Substitutions in a nanobody against nitrogen regulatory protein P-II

The surface this nanobody covers on nitrogen regulatory protein P-II from Rhodospirillaceae is formed by two helical segments and a neighbouring beta strand. The helices present glutamates among hydrophobic side chains, and the strand offers backbone groups for hydrogen bonding. All structures and binding effects described here are model predictions, so experiments could show something different.

Target sequence: MLTHTVKKVEMFIEKPQLKQVVQLIQECGAKRYTVIPTLEGRGLDGAWQDDMPVDAQHMVQVVVLTRPKKAEALLEGLAPILESWPGVVCVSDIQVIRLERF

Starting nanobody sequence: QVQLQESGGGLVQAGGSLRLSCAASGRTISTLTLGWYRQAPGKEREFVATIGTSGRTLYADSVKGRFTISRDNAKNTVYLQMNSLKPEDTAVYYCAAYDLRINPTTGGLRITTYWGQGTQVTVSS

Backbone model:
């Protein structure tokens, strides 16, 4: 089976920042993204849980699968955003079977 | 590892234009994301514009259509062309460079940020 290498960009961000991140994803030409709610977690800035009233549901995961040039543009756009907020970004290579969808 | 020096600031009348330059030394800017920020007295530093390695740009809403960021990798310099200036644009303008690195083992993104010393822009009415 023929596969192709693309990038997976995973972001763990606060929910209020989601609109800005989605706009950036679209401006970089990476039109596919998935937002995943989180139940609980722990970062360097403390812990969160989704069973807290207001702020417990602030952390979400955003996953973007896209071609390397678009991933680079996305990461470059994230740099100034990450200066002012807590967030974690991971980038990995993945194999996909339908390149035209990315 | 990167030193940034802004120039081109000064006093200009409202409606006028100014071009800021930021010269980099210590390494080439070809692999860096570059940007401009500004800080008015009594306010927090705010994002103005960025330009990526491919030339892709982003602008704050307050400057869209009036400001243009550009880069000249051969001169190791980034520019901010500011047109239709308003008194609200009065601030110290800072150049920034971002070195983005991905840890090959963990996939984690690490950003190292370099700042210039700033240049004053004053827009009189």
């Amino acid at each position: 089976m023929l596969t192709h290498t693309v990038k997976k960009v995973e972001m763990f961000i606060e929910k209020p920042q989601l609109k800005q991140v989605v706009q950036l994803i679209q401006e970089c030409g990476a039109k596919r993204y998935t937002v995943i709610p989180t139940l609980e977690g722990r970062g360097l800035d403390g812990a969160w849980q989704d069973d807290m009233p207001v702020d417990a549901q602030h952390m979400v995961q955003v996953v973007v699968l896209t071609r390397p040039k678009k991933a680079e543009a996305l990461l470059e756009g994230l740099a100034p955003i990450l200066e002012s907020w807590p967030g974690v970004v991971c980038v990995s290579d993945i194999q996909v079977i339908r390149l035209e969808r990315f | 590892q990167v030193q940034l020096q802004e120039s081109g600031g000064g006093l200009v009348q409202a409606g006028g234009s100014l071009r800021l330059s930021c010269a980099a030394s210590g390494r080439t800017i070809s692999t860096l994301t570059l940007g401009w920020y500004r800080q008015a007295p009594g306010k927090e530093r705010e994002f103005v514009a960025t330009i990526g390695t491919s030339g892709r740009t982003l602008y704050a809403d307050s400057v869209k259509g009036r400001f243009t960021i550009s880069r000249d990798n051969a001169k190791n310099t980034v520019y901010l062309q500011m047109n239709s200036l308003k008194p609200e644009d009065t601030a110290v303008y800072y150049c920034a460079a971002y070195d983005l690195r991905i840890n090959p083992t963990t996939g984690g993104l690490r950003i190292t940020t370099y700042w210039g010393q700033g240049t004053q822009v004053t827009v009189s009415s």

Numbering runs sequentially along each chain and follows no antibody scheme. Target residues are always identified as such, and all others belong to the nanobody.

In the starting design, CDR1 and CDR2 meet the helices around target Leu24, Glu27, Glu72 and Glu76, while framework residues Tyr37 and Phe47 rest against target Pro80. CDR3 covers the helix from target Leu75 to Glu83 and reaches the strand at target Val89 and Val91. This design is the first lead. Each candidate is built on the current lead, and its substitutions are kept only if it takes over.

Introduced into CDR3, Leu109Gln gives a predicted affinity that is severely compromised. Leu109 lies against target Val89 and shares a backbone hydrogen bond with it. Glutamine could make the same bond, yet the candidate cannot be placed reliably on the target, which suggests that a nonpolar side chain helps hold this loop to the strand.

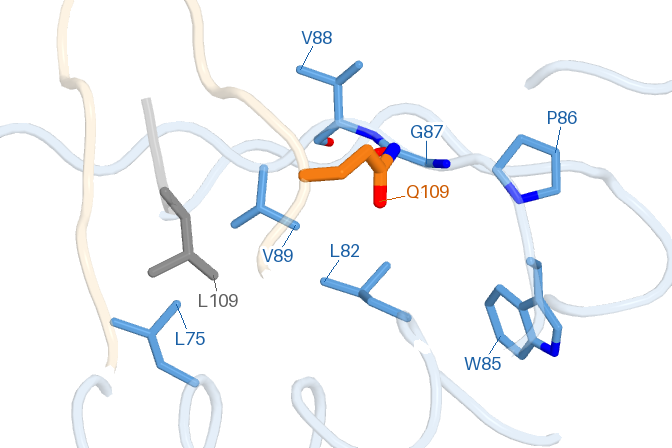
Leu109Gln is overlaid on the earlier pose near target Leu75, Leu82 and Val89, with the old side chain gray, the new one orange and target residues blue. In every panel, a dashed line is a polar contact in that particular model; only those that persist from model to model count as bonds in the text.

The thing to know about Gly107Met is that it is predicted to weaken the interaction. Gly107, also in CDR3, pairs its backbone with that of target Val91. The methionine version has no dependable binding geometry, perhaps because the pairing needs the small size or backbone freedom of glycine.

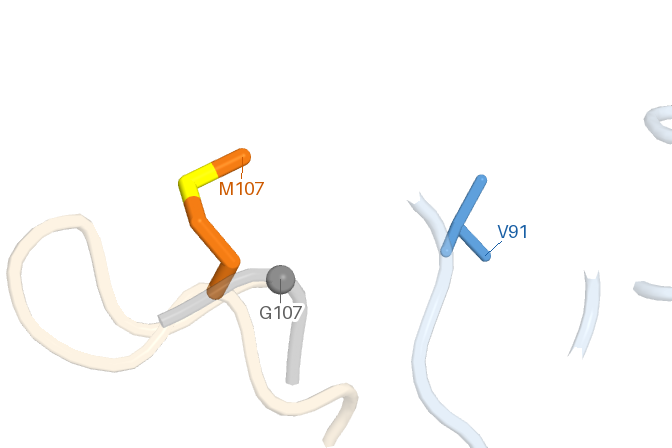
Gly107Met is shown beside target Val91.

If Tyr98Trp/Ile111Leu is made in CDR3, binding is likely to be poorer. Tyr98 covers target Ala79, Pro80 and Glu83, and Ile111 sits against target Ala79 and Leu82. A larger ring and a differently branched chain may fit this helix less well, but the new complex is uncertain and neither substitution can be blamed individually.

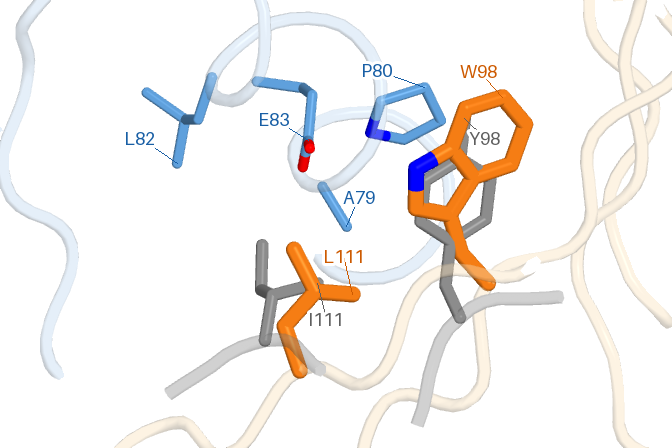
Tyr98Trp/Ile111Leu is shown with target Ala79, Pro80, Leu82 and Glu83.

In comparison to the current lead, the binder carrying Tyr98Lys shows a loss of predicted affinity. Lysine could in principle pair with target Glu83, but no convincing bound arrangement emerges. A flexible, charged chain is probably a poor replacement for a flat ring over target Ala79 and Pro80.

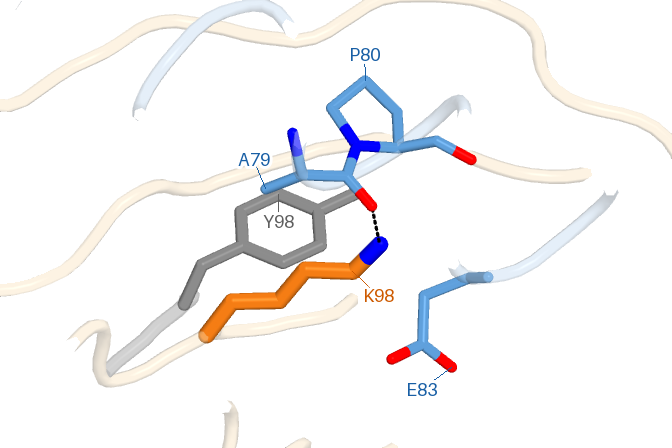
Tyr98Lys is shown with target Ala79, Pro80 and Glu83.

Placed in CDR2, Thr53Asn leaves the computed affinity about the same, and the lead stands. Thr53 hydrogen bonds to target Glu72 and Glu76. Asparagine gives up the side-chain bond to target Glu76 but keeps the backbone bond to it and still reaches target Glu72, so the lost bond appears to matter little.

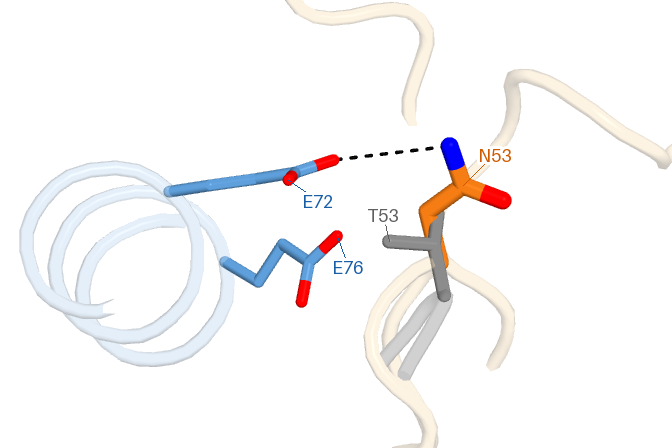
Thr53Asn is shown with target Glu72 and Glu76.

The main point about Arg56Phe is that it strengthens the modelled interaction. In CDR2, Arg56 hydrogen bonds to the backbone of target Glu27 and touches target Cys28. Phenylalanine instead settles against target Leu24, Cys28 and Ala73, a nonpolar patch spanning both helices. Covering it plausibly repays the loss of the hydrogen bond. This candidate becomes the current lead.

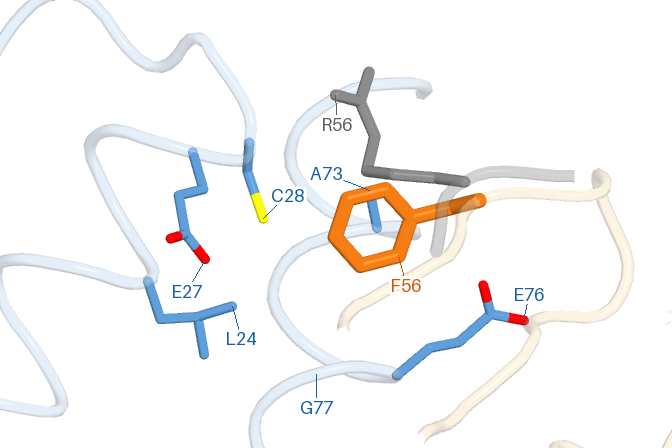
Arg56Phe is shown among target Leu24, Glu27, Cys28 and Ala73.

With Thr113Ala, binding is expected to be poorer. Thr113 in CDR3 both rests against target Glu83 and hydrogen bonds to it, whereas alanine has no hydroxyl and hardly reaches it. A salt bridge from Lys64 to target Glu27 and contact between Tyr98 and target Glu83 appear, but apparently do not compensate.

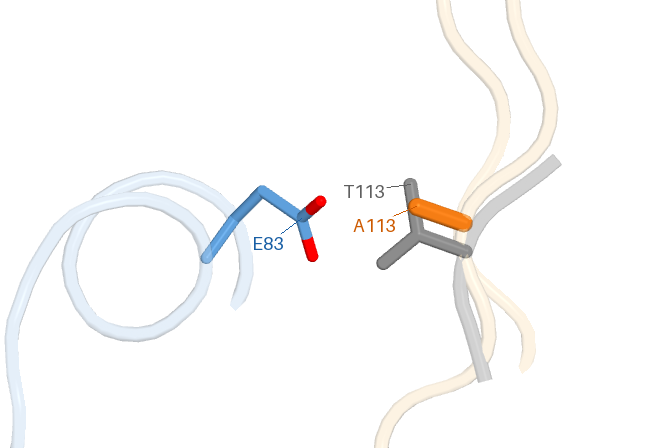
Thr113Ala is shown beside target Glu83.

Against the current lead, the binder carrying Gly52Lys/Leu109Met shows lower predicted affinity. Gly52 in CDR2 only grazes target Glu76. Lysine lies along target Glu27, Glu76 and Gly77, forming a salt bridge with target Glu27 and a hydrogen bond to the backbone of target Ala73. Met109 contacts target Lys7, Leu75 and Val91 but lacks the backbone pairing that leucine has with target Val89.

The whole nanobody also shifts. Tyr37, Phe47 and Ser54 gain contacts, while Phe56 leaves target Cys28 and Ala73, and Thr53 loses its bond to target Glu72. The new contacts seem to come at the expense of more useful ones, although the roles of the two substitutions cannot be separated.

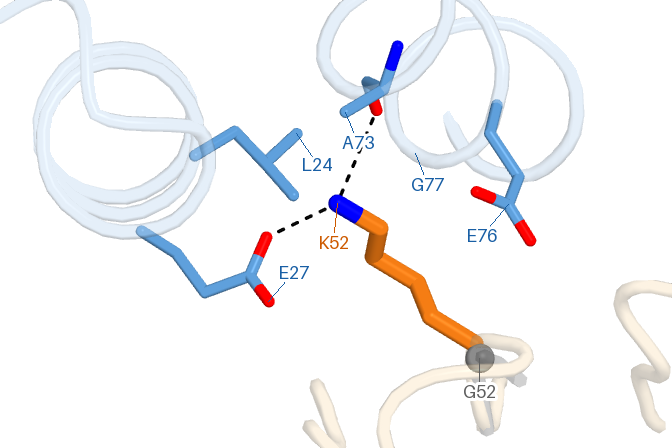
Gly52Lys is shown near target Glu27, Ala73, Glu76 and Gly77, with the old binder overlaid on the new pose.

Introduced into CDR2, Leu58Arg gives an improved predicted affinity. In the current lead, Leu58 only brushes target Leu24, Glu27 and Gly77. Arginine is long enough to lie against target Leu24 and form a salt bridge with target Glu27, which suits a spot where nonpolar and acidic surfaces meet. That seems to outweigh a lost hydrogen bond from Thr33 to target Glu76. The current lead now carries Phe56 and Arg58.

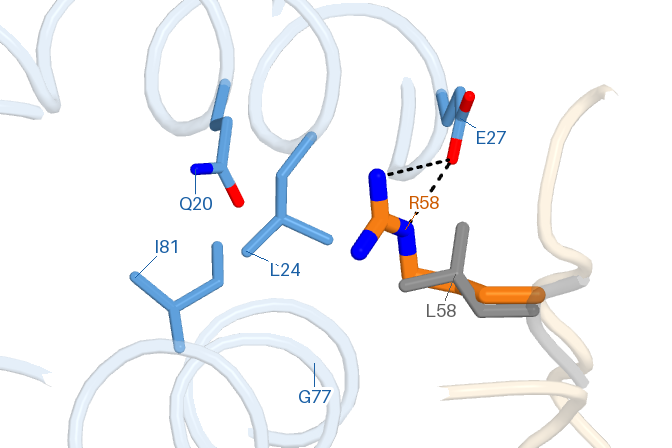
Leu58Arg is shown with target Leu24, Glu27 and Gly77.

What matters about Tyr98Arg is that it greatly weakens the modelled interaction. Arginine stays against target Ala79 and gains a salt bridge with target Glu83, but gives up the tyrosine's contact with target Pro80. Phe47 and Thr50 also come off that proline, and Thr53 loses a hydrogen bond to target Glu76 as Ser54 gains one to target Glu72. The added charge pair appears to be worth less than the packing it disturbs.

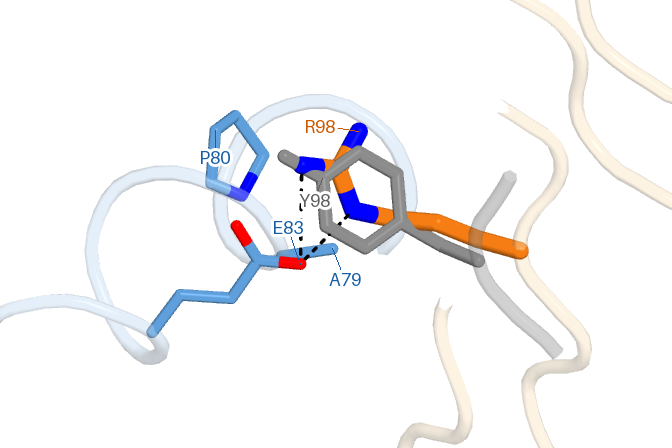
Tyr98Arg is shown with target Ala79, Pro80 and Glu83.

If Thr53Leu is made, binding is likely to be comparable, so the lead is unchanged. Leucine cannot make the threonine's side-chain hydrogen bonds to target Glu72 and Glu76, but the backbone bond to the latter survives. As with asparagine, the result suggests that the threonine hydroxyl contributes little, possibly because water serves these glutamates equally well.

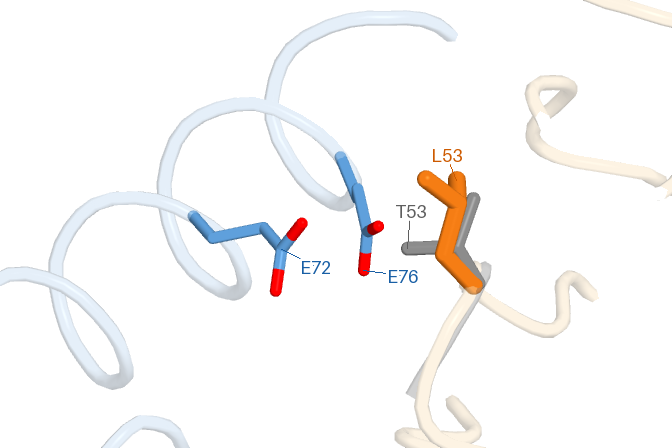
Thr53Leu is shown with target Glu72 and Glu76.

Compared with the current lead, the binder carrying Phe56Val shows a loss of computed affinity. The ring spans target Leu24, Glu27, Cys28 and Ala73, while valine makes no lasting contact. Being hydrophobic is evidently not enough here, as the side chain must also reach the patch.

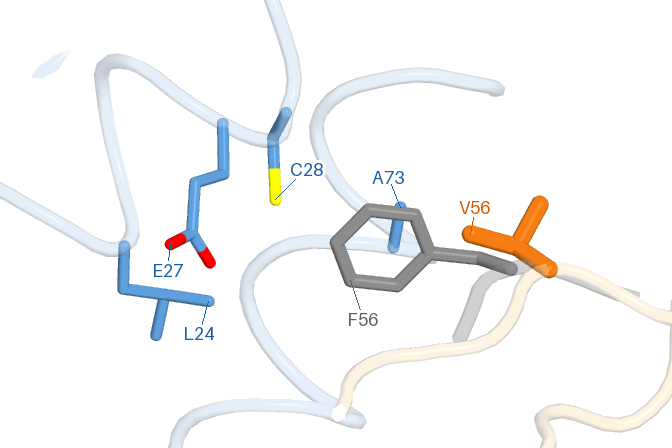
Phe56Val is shown with target Leu24, Glu27, Cys28 and Ala73.

Introduced together, Arg58Lys/Tyr98Arg gives a reduced predicted affinity. Lys58 keeps the salt bridge to target Glu27 but loses the contact with target Leu24. Arg98 pairs with target Glu83 and this time touches both target Ala79 and Pro80. Elsewhere, Thr50 leaves target Pro80, Trp115 leaves target Glu83, and Phe56 trades target Glu27 for Gly77. The drop is smaller than with Tyr98Arg alone, but the effect of Lys58 alongside Tyr98 is untested.

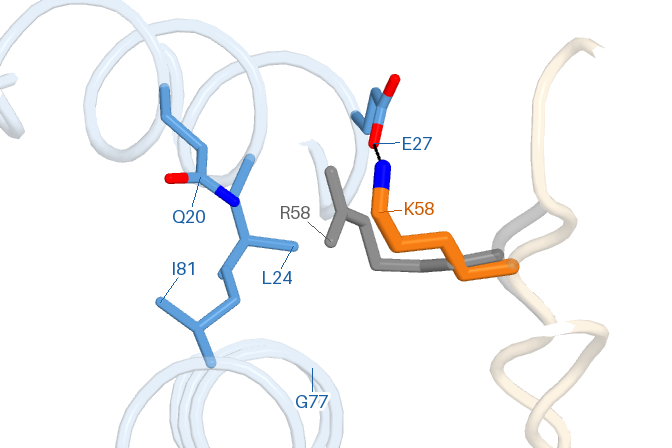
Arg58Lys is shown with target Leu24, Glu27 and Gly77.

The thing to know about Tyr98Val is that it is predicted to weaken binding sharply. The candidate has no trustworthy bound structure, so the reason is an inference: valine is probably too short to cover target Ala79 and Pro80 as tyrosine does.

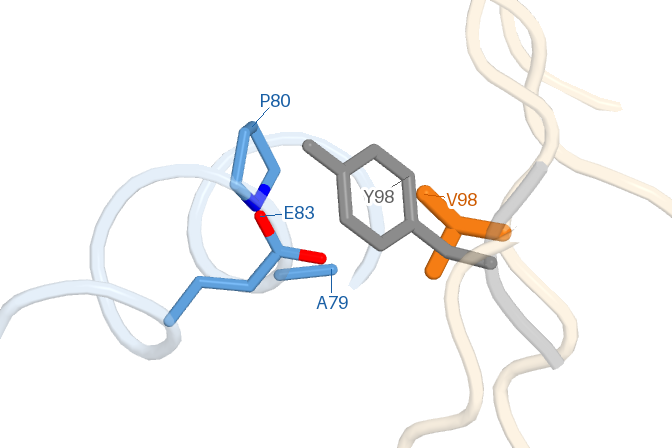
Tyr98Val is shown with target Ala79, Pro80 and Glu83.

If Thr53Arg/Gly108Ile is made, binding is likely to be better. Arg53 keeps the backbone bond to target Glu76 and replaces the threonine's side-chain hydrogen bonds with a salt bridge to target Glu72. In CDR3, Ile108 only skims target Val89 and Cys90, as glycine does. The salt bridge is a plausible explanation, since uncharged replacements at position 53 change little, but an effect of isoleucine on the loop cannot be excluded. Both substitutions pass into the current lead.

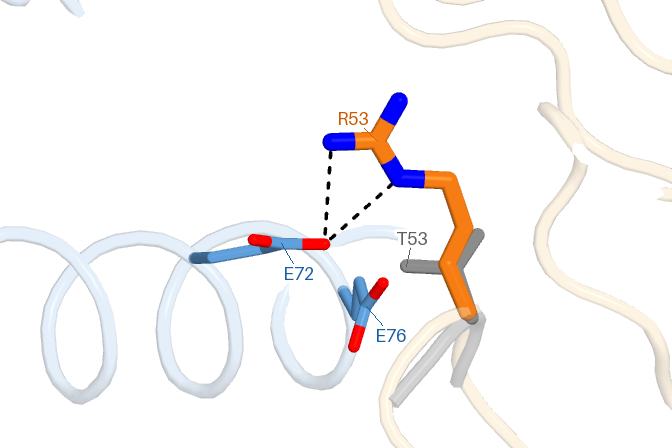
Thr53Arg is shown with target Glu72 and Glu76.

Relative to the current lead, the binder carrying Gly52His shows a large loss of predicted affinity. Gly52 makes only slight contact with target Glu76, and with histidine the complex cannot be modelled reliably. Glycine may be valuable because it leaves room for CDR2 to approach the helix, which would also fit the shift in the candidate containing Lys52.

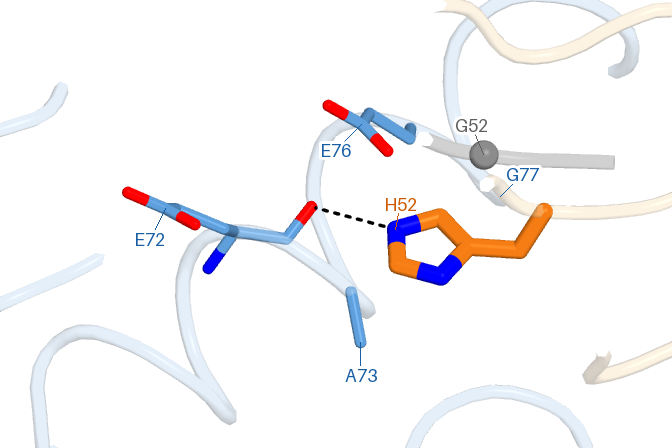
Gly52His is shown with target Glu72, Ala73, Glu76 and Gly77.

Introduced into the binder, Thr33Lys/Leu100Val gives a computed affinity that is much reduced. Thr33 in CDR1 rests on target Glu76, and Leu100 in CDR3 on target Leu75 and Glu76. Lysine may crowd this spot despite its complementary charge, or valine may fall short of the helix. Without a reliable structure or separate tests, the cause stays open.

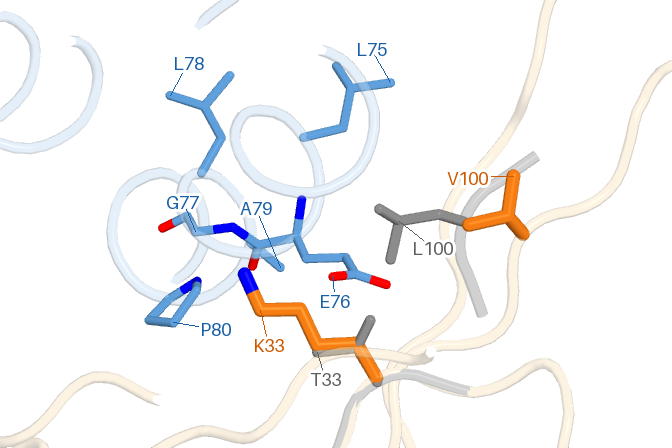
Thr33Lys/Leu100Val is overlaid on the earlier pose near target Leu75, Glu76 and Ala79.

The best design of the series carries Thr53Arg/Arg56Phe/Leu58Arg/Gly108Ile. It is predicted to bind far better than the starting design, and its interface is modelled with confidence.

Final sequence: QVQLQESGGGLVQAGGSLRLSCAASGRTISTLTLGWYRQAPGKEREFVATIGRSGFTRYADSVKGRFTISRDNAKNTVYLQMNSLKPEDTAVYYCAAYDLRINPTTGILRITTYWGQGTQVTVSS

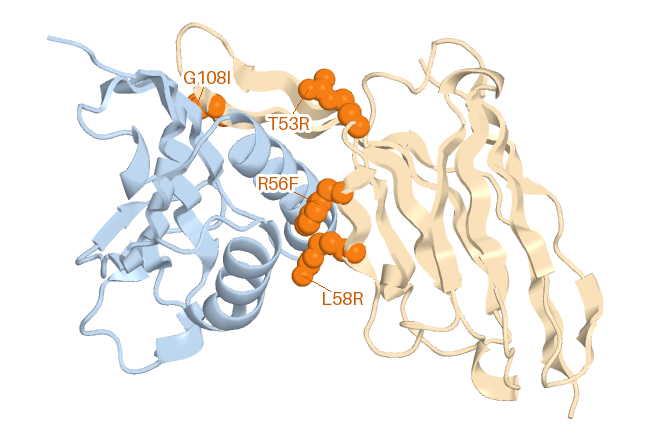
The whole final complex is shown with the target pale blue, the binder pale orange and the side chains that differ from the start as orange spheres.

For this target, the predictions favor nonpolar coverage of the helices, with positive charges placed where they reach glutamates without disturbing that packing. In CDR2, this means a large hydrophobic ring at position 56 over target Leu24, Cys28 and Ala73, and arginine at 58 against target Leu24 and Glu27. Position 53 tolerates varied side chains while its backbone bonds to target Glu76. Arginine there pairs with target Glu72, though its predicted benefit is seen only together with Ile108.

In CDR3, the predictions favor tyrosine at 98 over target Ala79 and Pro80, threonine at 113 to hydrogen bond with target Glu83, and Gly107 and Leu109 to pair with the strand at target Val91 and Val89. Leu100, Ile111 and the CDR1 residue Thr33 are worth keeping on the weaker evidence of paired substitutions, while Phe47 and Thr50 cover target Pro80 and remain untested. The predictions argue against bulky side chains at 52 or 107, a polar one at 109, a short one at 56, and trading the tyrosine at 98 for a smaller or positively charged residue, even when a salt bridge results.